# Designing a minibinder against a putative pre-16S rRNA nuclease

The target was a putative pre-16S rRNA nuclease from Actinomycetota.

Target sequence: MADLGDELPTEGRLMSIDLGEVRVGISVSDPGQVLASPAETLHVPRGQDGPLTDALVNAANRHEAAGLVVGYPRSLEGREGKAARHARNIADRLRERTGLPVLLADERFTTVEAERVLLDADVSRADRKDAVDRVAASVILQSVLESQRRRRTGSTGE

Starting binder: MSREERIRRAREYAERLRELFPFAVTEDHTENEILGLYIVLYQYARKSGSEELKEKMKEAYRNRHKLSPEEQVEELRKVIEELIEAFKRLAQ

Structure prediction before any mutation:
């Protein structure tokens, strides 16, 4: 688990962010951090980090997030390319703007493709692209929730 | 992965699935929470190694709009129970 950034609170809603070029997938958890649920897809003009950050701050407020998770797409070799660097930059801006803990969740070896088989069972659906983005954010968040559960149940010496 | 690790993970997955029951019994579920259940239960079906449960989840998702939200959650609760049993068998 090569996640980077702040330690997240073990209670309260977490909000995850899957950064795309023009679409951003948002998923949120329940306050008990048991279930990650797709929440919304944000549409932001390409290359506009100011408006992107504003939209993400507003989403964090709407969902009453206690911590944020930004997908961190490193290469399989672990290198930080352009997309991963952008994710880190957005995470830094969110930390400054919200004061919330922000975790960069390593996406290496986490694959949405298996869960996309579920969604692609209805290939002709017009809303599939937005759903895929929200599902990707949810898959990332669910992995984080599994780690959070271990902190709540396993860190006491088990 | 060692046999001991597989058993430990199977027990962990069964316990995680038990934690999902509250989301499977309330009529206050949002559409997004129900979709979250489809996603996470498909993940567990895949982890169980059961092609039958994977197909059941794909079919349930494909046909979900034929059911009310309450009916969808009831069907997903049955899947949670089946998955718990599958992981308990793997943990033996």
């Amino acid at each position: 688990m090569a996640d980077l950034g702040d330690e997240l609170p073990t209670e309260g809603r977490l909000m995850s962010i899957d950064l795309g070029e023009v679409r951003v997938g948002i998923s949120v958890s329940d306050p008990g951090q048991v279930l990650a649920s797709p929440a919304e897809t944000l549409h932001v003009p390409r290359g506009q980090d100011g408006p992107l950050t504003d939209a993400l701050v507003n989403a964090a407020n709407r969902h009453e997030a206690a911590g944020l998770v930004v997908g961190y797409p490193r290469s399989l070799e672990g290198r930080e390319g352009k997309a991963a660097r952008h994710a880190r930059n957005i995470a830094d801006r969110l930390r400054e703007r919200t004061g919330l803990p922000v975790l960069l969740a390593d996406e290496r070896f986490t694959t949405v493709e298996a869960e996309r088989v579920l969604l692609d069972a209805d290939v002709s659906r017009a809303d599939r692209k937005d759903a895929v983005d929200r599902v990707a954010a949810s898959v990332i968040l669910q992995s984080v929730l599994e780690s959070q559960r271990r902190r709540r149940t396993g860190s006491t010496g088990e | 992965m060692s046999r001991e690790e597989r058993i430990r993970r199977a027990r962990e997955y069964a316990e995680r699935l038990r934690e999902l029951f509250p989301f499977a019994v309330t009529e206050d579920h949002t559409e997004n929470e129900i979709l979250g259940l489809y996603i996470v239960l498909y993940q567990y079906a895949r982890k169980s190694g059961s092609e039958e449960l994977k197909e059941k989840m794909k079919e349930a998702y494909r046909n979900r709009h034929k059911l009310s939200p309450e009916e969808q959650v009831e069907e997903l609760r049955k899947v949670i129970e089946e998955l718990i049993e599958a992981f308990k068998r793997l943990a033996q």

All structures and outcomes here were predicted by computer, and none has been tested experimentally.

## 1. p.Glu19Arg + p.Phe23Ala + p.Gln43Asn

This design was a far poorer predicted binder than the starting sequence, which remained the baseline. On binder helix 1, Glu19 had formed a salt bridge with target Arg149, whereas arginine put two positive charges together. Phe23 had covered target Asp30, Val34 and Leu35, but alanine only grazed the leucine. On helix 2, the shorter Asn43 lost glutamine's hydrogen bond to target Glu115. Each loss could plausibly have hurt, but their effects could not be separated.

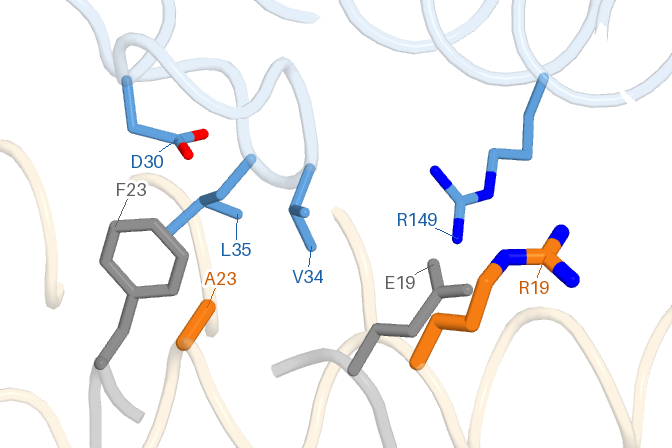
Mutations p.Glu19Arg and p.Phe23Ala near target Asp30, Val34, Leu35 and Arg149, with old side chains gray, new ones orange and target residues blue. Here and below, any dashes link polar atoms that lie close in one sampled model; the description keeps to bonds found in a majority of the models.

## 2. p.Arg64Leu

Predicted affinity was lower, and the mutation was dropped. Neither side chain at this position on binder helix 3 made steady contact with the target, yet the pose shifted. Binder Glu12 lost its salt bridge to target Arg150, and binder Asn32 traded its hydrogen bond with the backbone of target Pro38 for one with Arg134. The local contacts did not explain the movement.

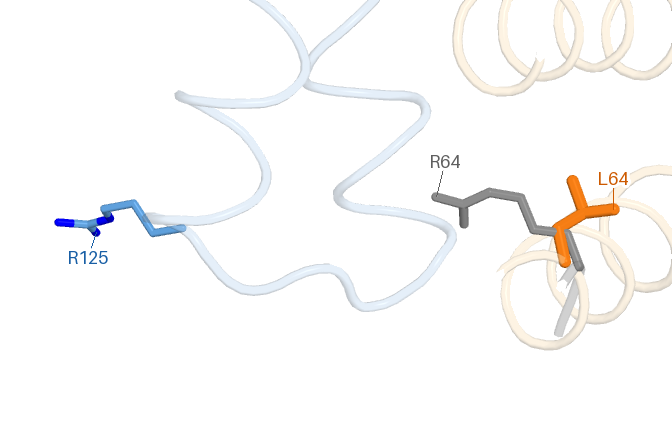
Mutation p.Arg64Leu, shown with target Arg125.

## 3. p.Asn32Lys

The design underperformed the baseline in silico. Asn32, on binder helix 2, had rested against Pro38 in a target strand and hydrogen-bonded to its backbone. Lysine made equivalent contacts one residue along, at target Ala39. A long, flexible side chain pays more entropy to hold still, which may have made it a poorer partner for this strand.

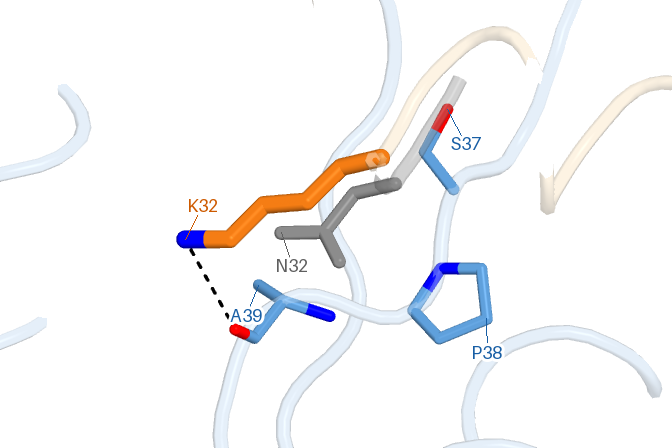
Mutation p.Asn32Lys beside target Ser37, Pro38 and Ala39.

## 4. p.Glu15Asp

This mutation was predicted to be harmless but offered no gain, so the baseline stood. Both glutamate and aspartate, on binder helix 1, only brushed target Arg149. Shortening a peripheral side chain while preserving its charge apparently mattered little.

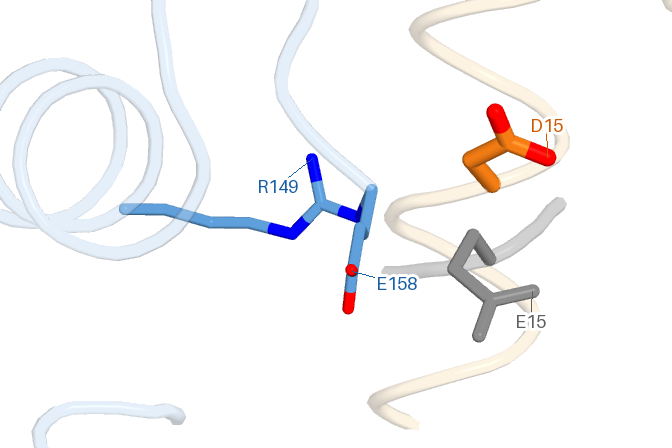
Mutation p.Glu15Asp near target Arg149 and Glu158.

## 5. p.Ile39Leu

Predicted affinity was essentially unchanged, and isoleucine was retained. Ile39, on binder helix 2, had packed against target Pro38 and Val135. Leucine preserved that packing and also reached target Glu115. The site seemed to accept either shape of these equally sized hydrophobic residues.

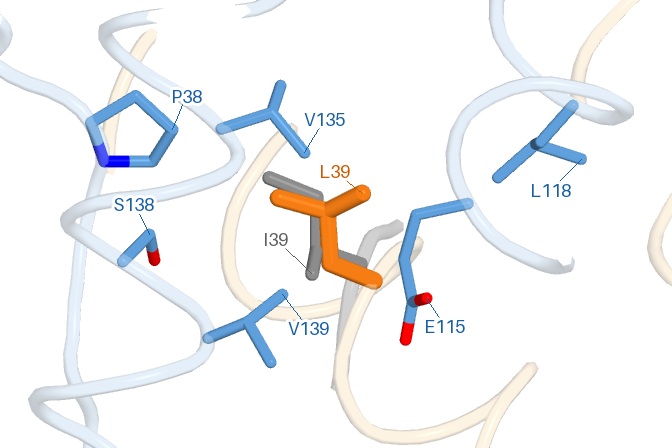
Mutation p.Ile39Leu among target Pro38, Glu115, Val135 and their neighbors.

## 6. p.Gln43Tyr

Tyrosine was predicted to be harmful and was not kept. Binder position 43 lost its hydrogen bond to target Glu115, and the ring made only glancing contact with target Glu146. Neighboring binder Tyr44 gained a hydrogen bond to Glu146, without rescuing the design. The likely problem was that an interaction had been surrendered with no useful packing in its place.

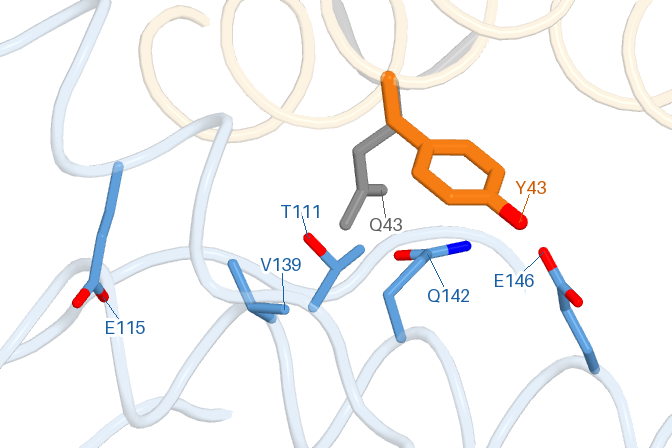
Mutation p.Gln43Tyr with target Glu115, Val139, Gln142 and Glu146.

## 7. p.Leu35Ile + p.Leu37Arg + p.Tyr42Ala

The combination underperformed by a wide margin in silico and was discarded. All three mutations lay on binder helix 2. Ile35 loosened the contact that leucine had made with target Pro38, and Ala42 gave up tyrosine's packing against target Ala114 and Leu118. Arg37 still lay against target Leu35 and added a hydrogen bond to target Ser37, but binder Leu20 and Phe23 lost their hold on that leucine. Widespread loss of hydrophobic packing probably outweighed the polar gain.

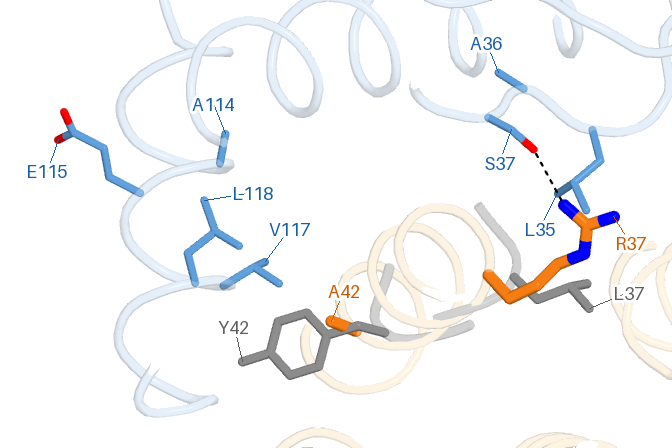
Mutations p.Tyr42Ala and p.Leu37Arg with target Leu35, Ser37, Ala114, Val117 and Leu118.

## 8. p.Glu12Phe + p.Lys58Arg + p.Tyr61Phe

This design was a better predicted binder and became the baseline, carrying all three mutations forward. On binder helix 1, Phe12 replaced a salt bridge to target Arg150 with packing across Glu146, Arg149 and Arg150. Such charged residues have hydrocarbon stems on which a ring can rest. On helix 3, Arg58, like the lysine before it, scarcely met the target, while Phe61 kept contact with target Leu118 but lost Leu119.

Elsewhere, binder Leu20 gained packing with target Val34, and binder Tyr44 hydrogen-bonded to target Glu146. Phe12 was a plausible source of the improvement, but no design isolated it.

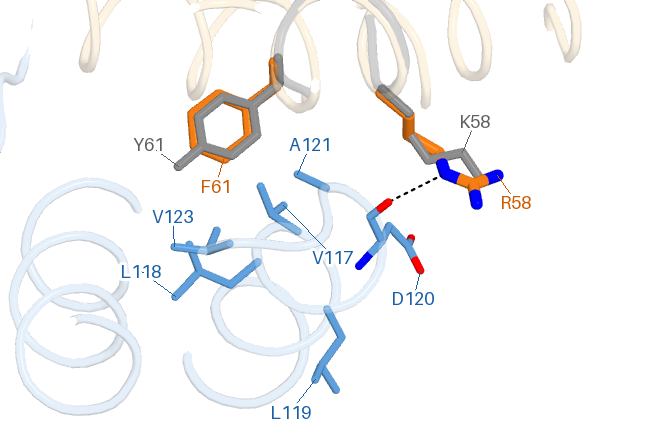
Mutations p.Tyr61Phe and p.Lys58Arg beside target Val117, Leu118, Leu119, Asp120 and Ala121.

## 9. p.Leu20Trp + p.Glu33Tyr + p.Gln43Ile

Predicted affinity was much lower, and the baseline stayed. The variant could not be placed reliably on the target, so its contacts were unknown. In the baseline, Leu20 on binder helix 1 nestled against the target loop at Val34 and Leu35. On helix 2, Glu33 skimmed target Leu35 and Ser37, while Gln43 now only grazed target Val139 and Gln142. Tryptophan might have crowded the loop, though this design alone could not assign blame.

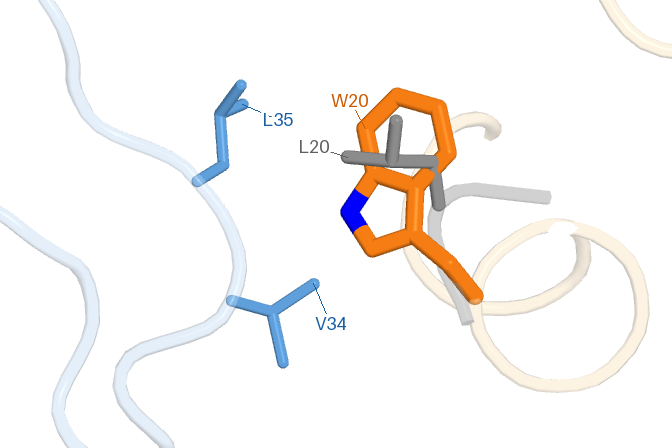
Mutation p.Leu20Trp near target Val34 and Leu35, with the variant laid onto the baseline's pose.

## 10. p.Val40His

Histidine was predicted to be very harmful and was rejected. Val40, on binder helix 2, had packed against target Gln142. Histidine kept that contact, reached target Ser138 and hydrogen-bonded to the backbone of target Ala36. These added contacts did not explain the outcome, although burying a larger, polar ring may have been costly in these surroundings.

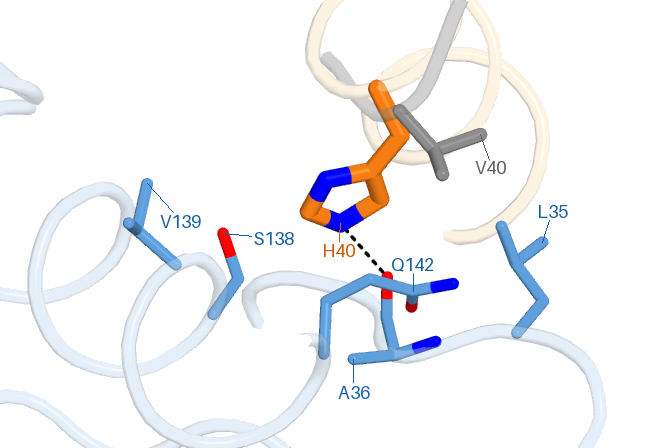
Mutation p.Val40His among target Ala36, Ser138 and Gln142.

## 11. p.Ile39Thr + p.Val40His + p.Gln43Ile

This design performed about as well as the baseline in silico and did not replace it. Along binder helix 2, His40 made the same contacts as in design 10. The smaller Thr39 kept target Val135 and exchanged Pro38 for Val117, while Ile43 packed against target Val139. Binder Asn32 switched its hydrogen bonding to target Ala39 and Arg134, and binder Arg58 gained a salt bridge to target Asp120.

Histidine's effect therefore depended on its neighbors. Threonine may have made room, isoleucine may have compensated, or both.

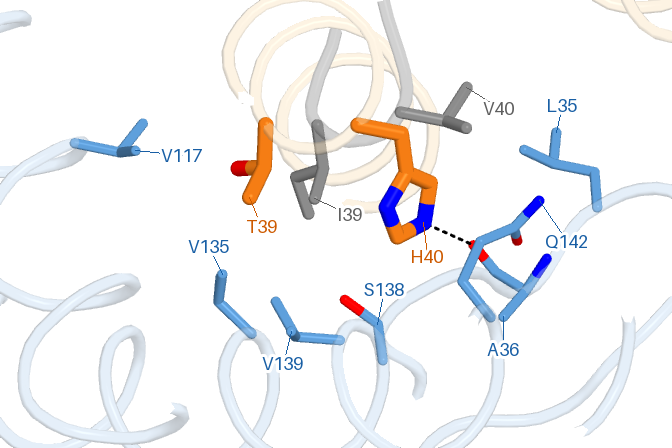
Mutations p.Ile39Thr and p.Val40His with target Ala36, Val117, Val135, Ser138 and Gln142.

## 12. p.Leu20Phe

The result was a much poorer predicted binder, so leucine stayed. Binder Phe20 retained contact with target Val34 but lost target Leu35, and a salt bridge that binder Glu15 made with target Arg149 in the baseline disappeared. Hydrophobicity alone was apparently insufficient: a flat, rigid ring seemed to fit this loop less well than a branched chain.

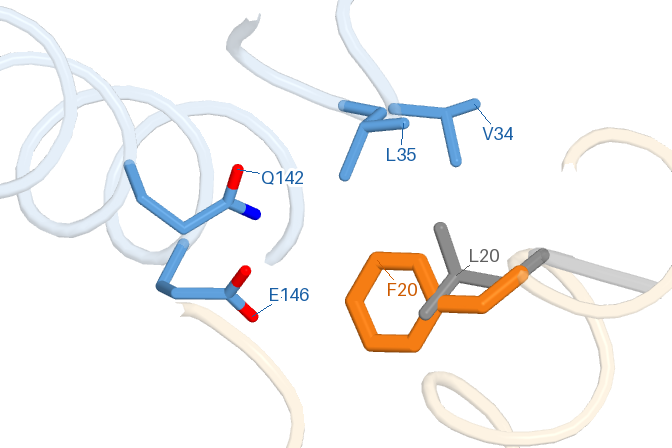
Mutation p.Leu20Phe near target Val34, Leu35, Gln142 and Glu146.

## 13. p.Phe12Arg + p.Asn32Val + p.Val40Tyr

Predicted affinity fell sharply, and none of these mutations was kept. Binder Arg12 left the patch formed by target Glu146, Arg149 and Arg150 for target Glu158, perhaps repelled by the arginines. Binder Val32 touched target Pro38 and Arg134, but its side chain could not replace asparagine's hydrogen bond. The bulkier Tyr40 still met target Gln142. The pose shifted, pulling binder Leu20 off target Val34 and binder Phe23 off target Leu35. Any of the mutations could have contributed.

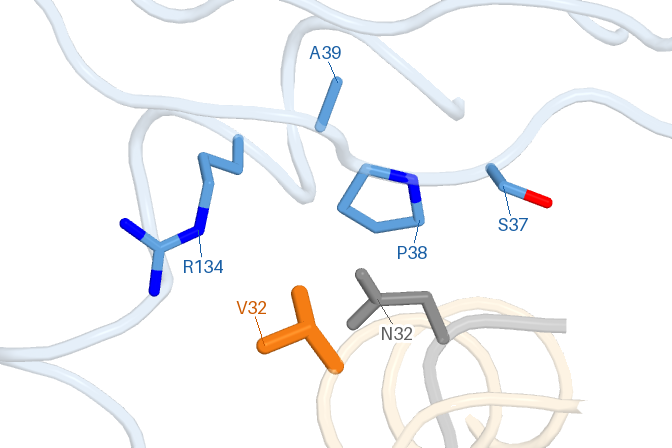
Mutation p.Asn32Val beside target Pro38, Ala39 and Arg134.

## 14. p.Tyr44Lys

Lysine underperformed badly in silico, leaving the baseline unchanged. At this position on binder helix 2, tyrosine's hydrogen bond to target Glu146 became a salt bridge, while binder Phe12 lost its packing against that glutamate. Charges are costly to strip of water, so a salt bridge need not be a gain. The tyrosine ring may also have helped organize the surrounding side chains.

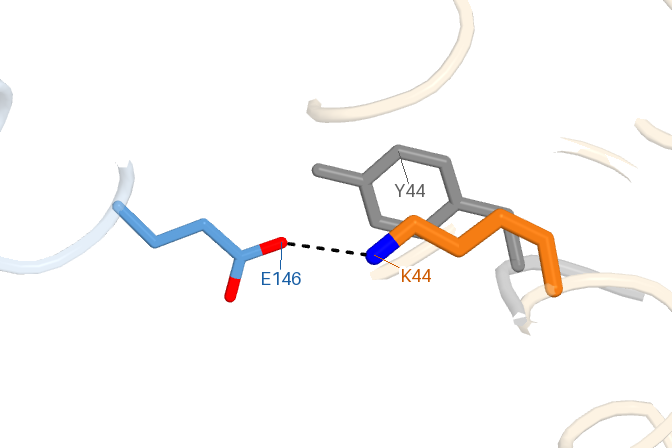
Mutation p.Tyr44Lys facing target Glu146.

## 15. p.Leu20His

This mutation was predicted to be severely harmful and was dropped. No dependable binding pose emerged once binder Leu20, which had packed against target Val34 and Leu35, became a polar ring. Together with the phenylalanine and tryptophan designs, this suggested that the loop preferred a compact aliphatic partner.

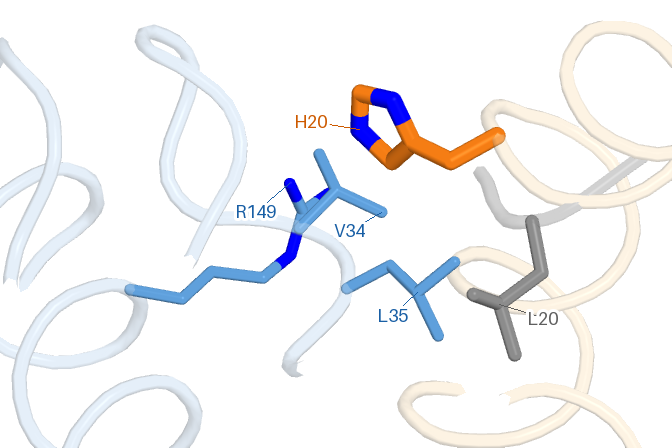
Mutation p.Leu20His near target Val34, Leu35 and Arg149.

## 16. p.Leu35Trp

The design was a poorer predicted binder and was set aside. Like leucine, Trp35 on binder helix 2 lay against target Pro38, and it also reached target Ala131 and Val135. However, binder Phe23 lost target Val34, binder Glu15 lost its salt bridge to target Arg149, and binder Arg46 approached the like-charged target Arg116. The large ring may have gained local packing at the expense of the overall fit.

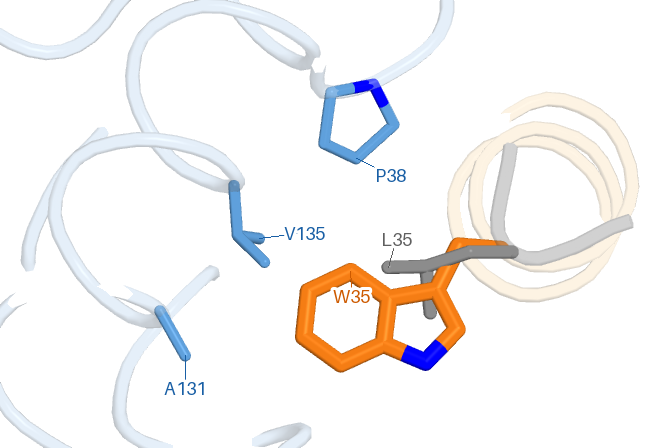
Mutation p.Leu35Trp among target Pro38, Ala131 and Val135.

## 17. p.Gln43Ile

Isoleucine alone outperformed the baseline in silico and was kept. Where binder Gln43 had only grazed target Val139 and Gln142, Ile43 packed against Val139, probably a better match for that hydrophobic side chain. Binder Tyr42 gained contact with target Asp120. The improvement came despite binder Phe61 losing target Leu118 and binder Arg46 settling against the like-charged target Arg116. In hindsight, Ile43 may have offset histidine's cost in design 11 and was an unlikely culprit in design 9.

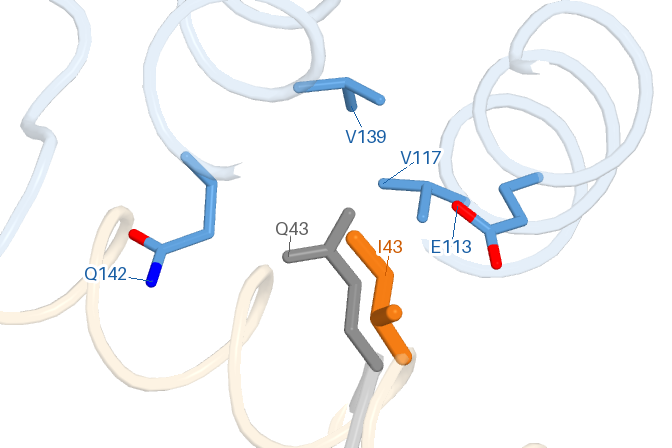
Mutation p.Gln43Ile with target Glu113, Val117, Val139 and Gln142.

## The final design and what the target favors

Design 17 was the best overall, carrying p.Glu12Phe + p.Gln43Ile + p.Lys58Arg + p.Tyr61Phe. It was a far better predicted binder than the starting sequence, with a confidently modelled interface.

Final binder: MSREERIRRARFYAERLRELFPFAVTEDHTENEILGLYIVLYIYARKSGSEELKEKMREAFRNRHKLSPEEQVEELRKVIEELIEAFKRLAQ

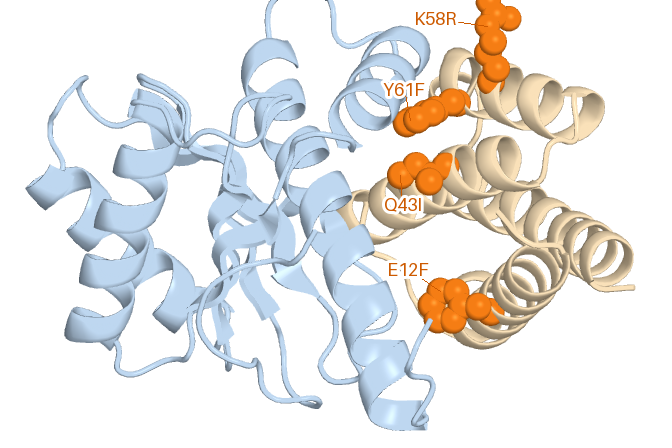
The final complex, with the target pale blue, the binder pale orange and side chains that differ from the start as orange spheres.

On binder helix 1, the predictions favored leucine at position 20 against the target loop at Val34 and Leu35, with Phe23 alongside. The best design also laid Phe12 across target Glu146, Arg149 and Arg150 and paired Glu19 with Arg149, although positions 12, 19 and 23 were only ever changed in combinations.

On helix 2, they favored asparagine at 32 for the backbone of target Pro38, and moderately sized aliphatic residues along the interface: Leu35 against Pro38, isoleucine or leucine at 39 against Val135, Val40 against Gln142 and Ile43 against Val139. Tyrosine was preferred to lysine at 44, facing target Glu146. Binder Tyr42, Arg58 and Phe61 met the target helix around Val117, Asp120 and Ala121, with Arg58 forming a salt bridge, but their individual contributions were untested.

The predictions argued against rings at binder position 20, tryptophan at 35, tyrosine at 43, lysine at 32 or 44, leucine in place of Arg64, and histidine at 40 without accompanying changes. Overall, they favored well-fitted hydrophobic packing over added bulk or polar contacts that disturbed it.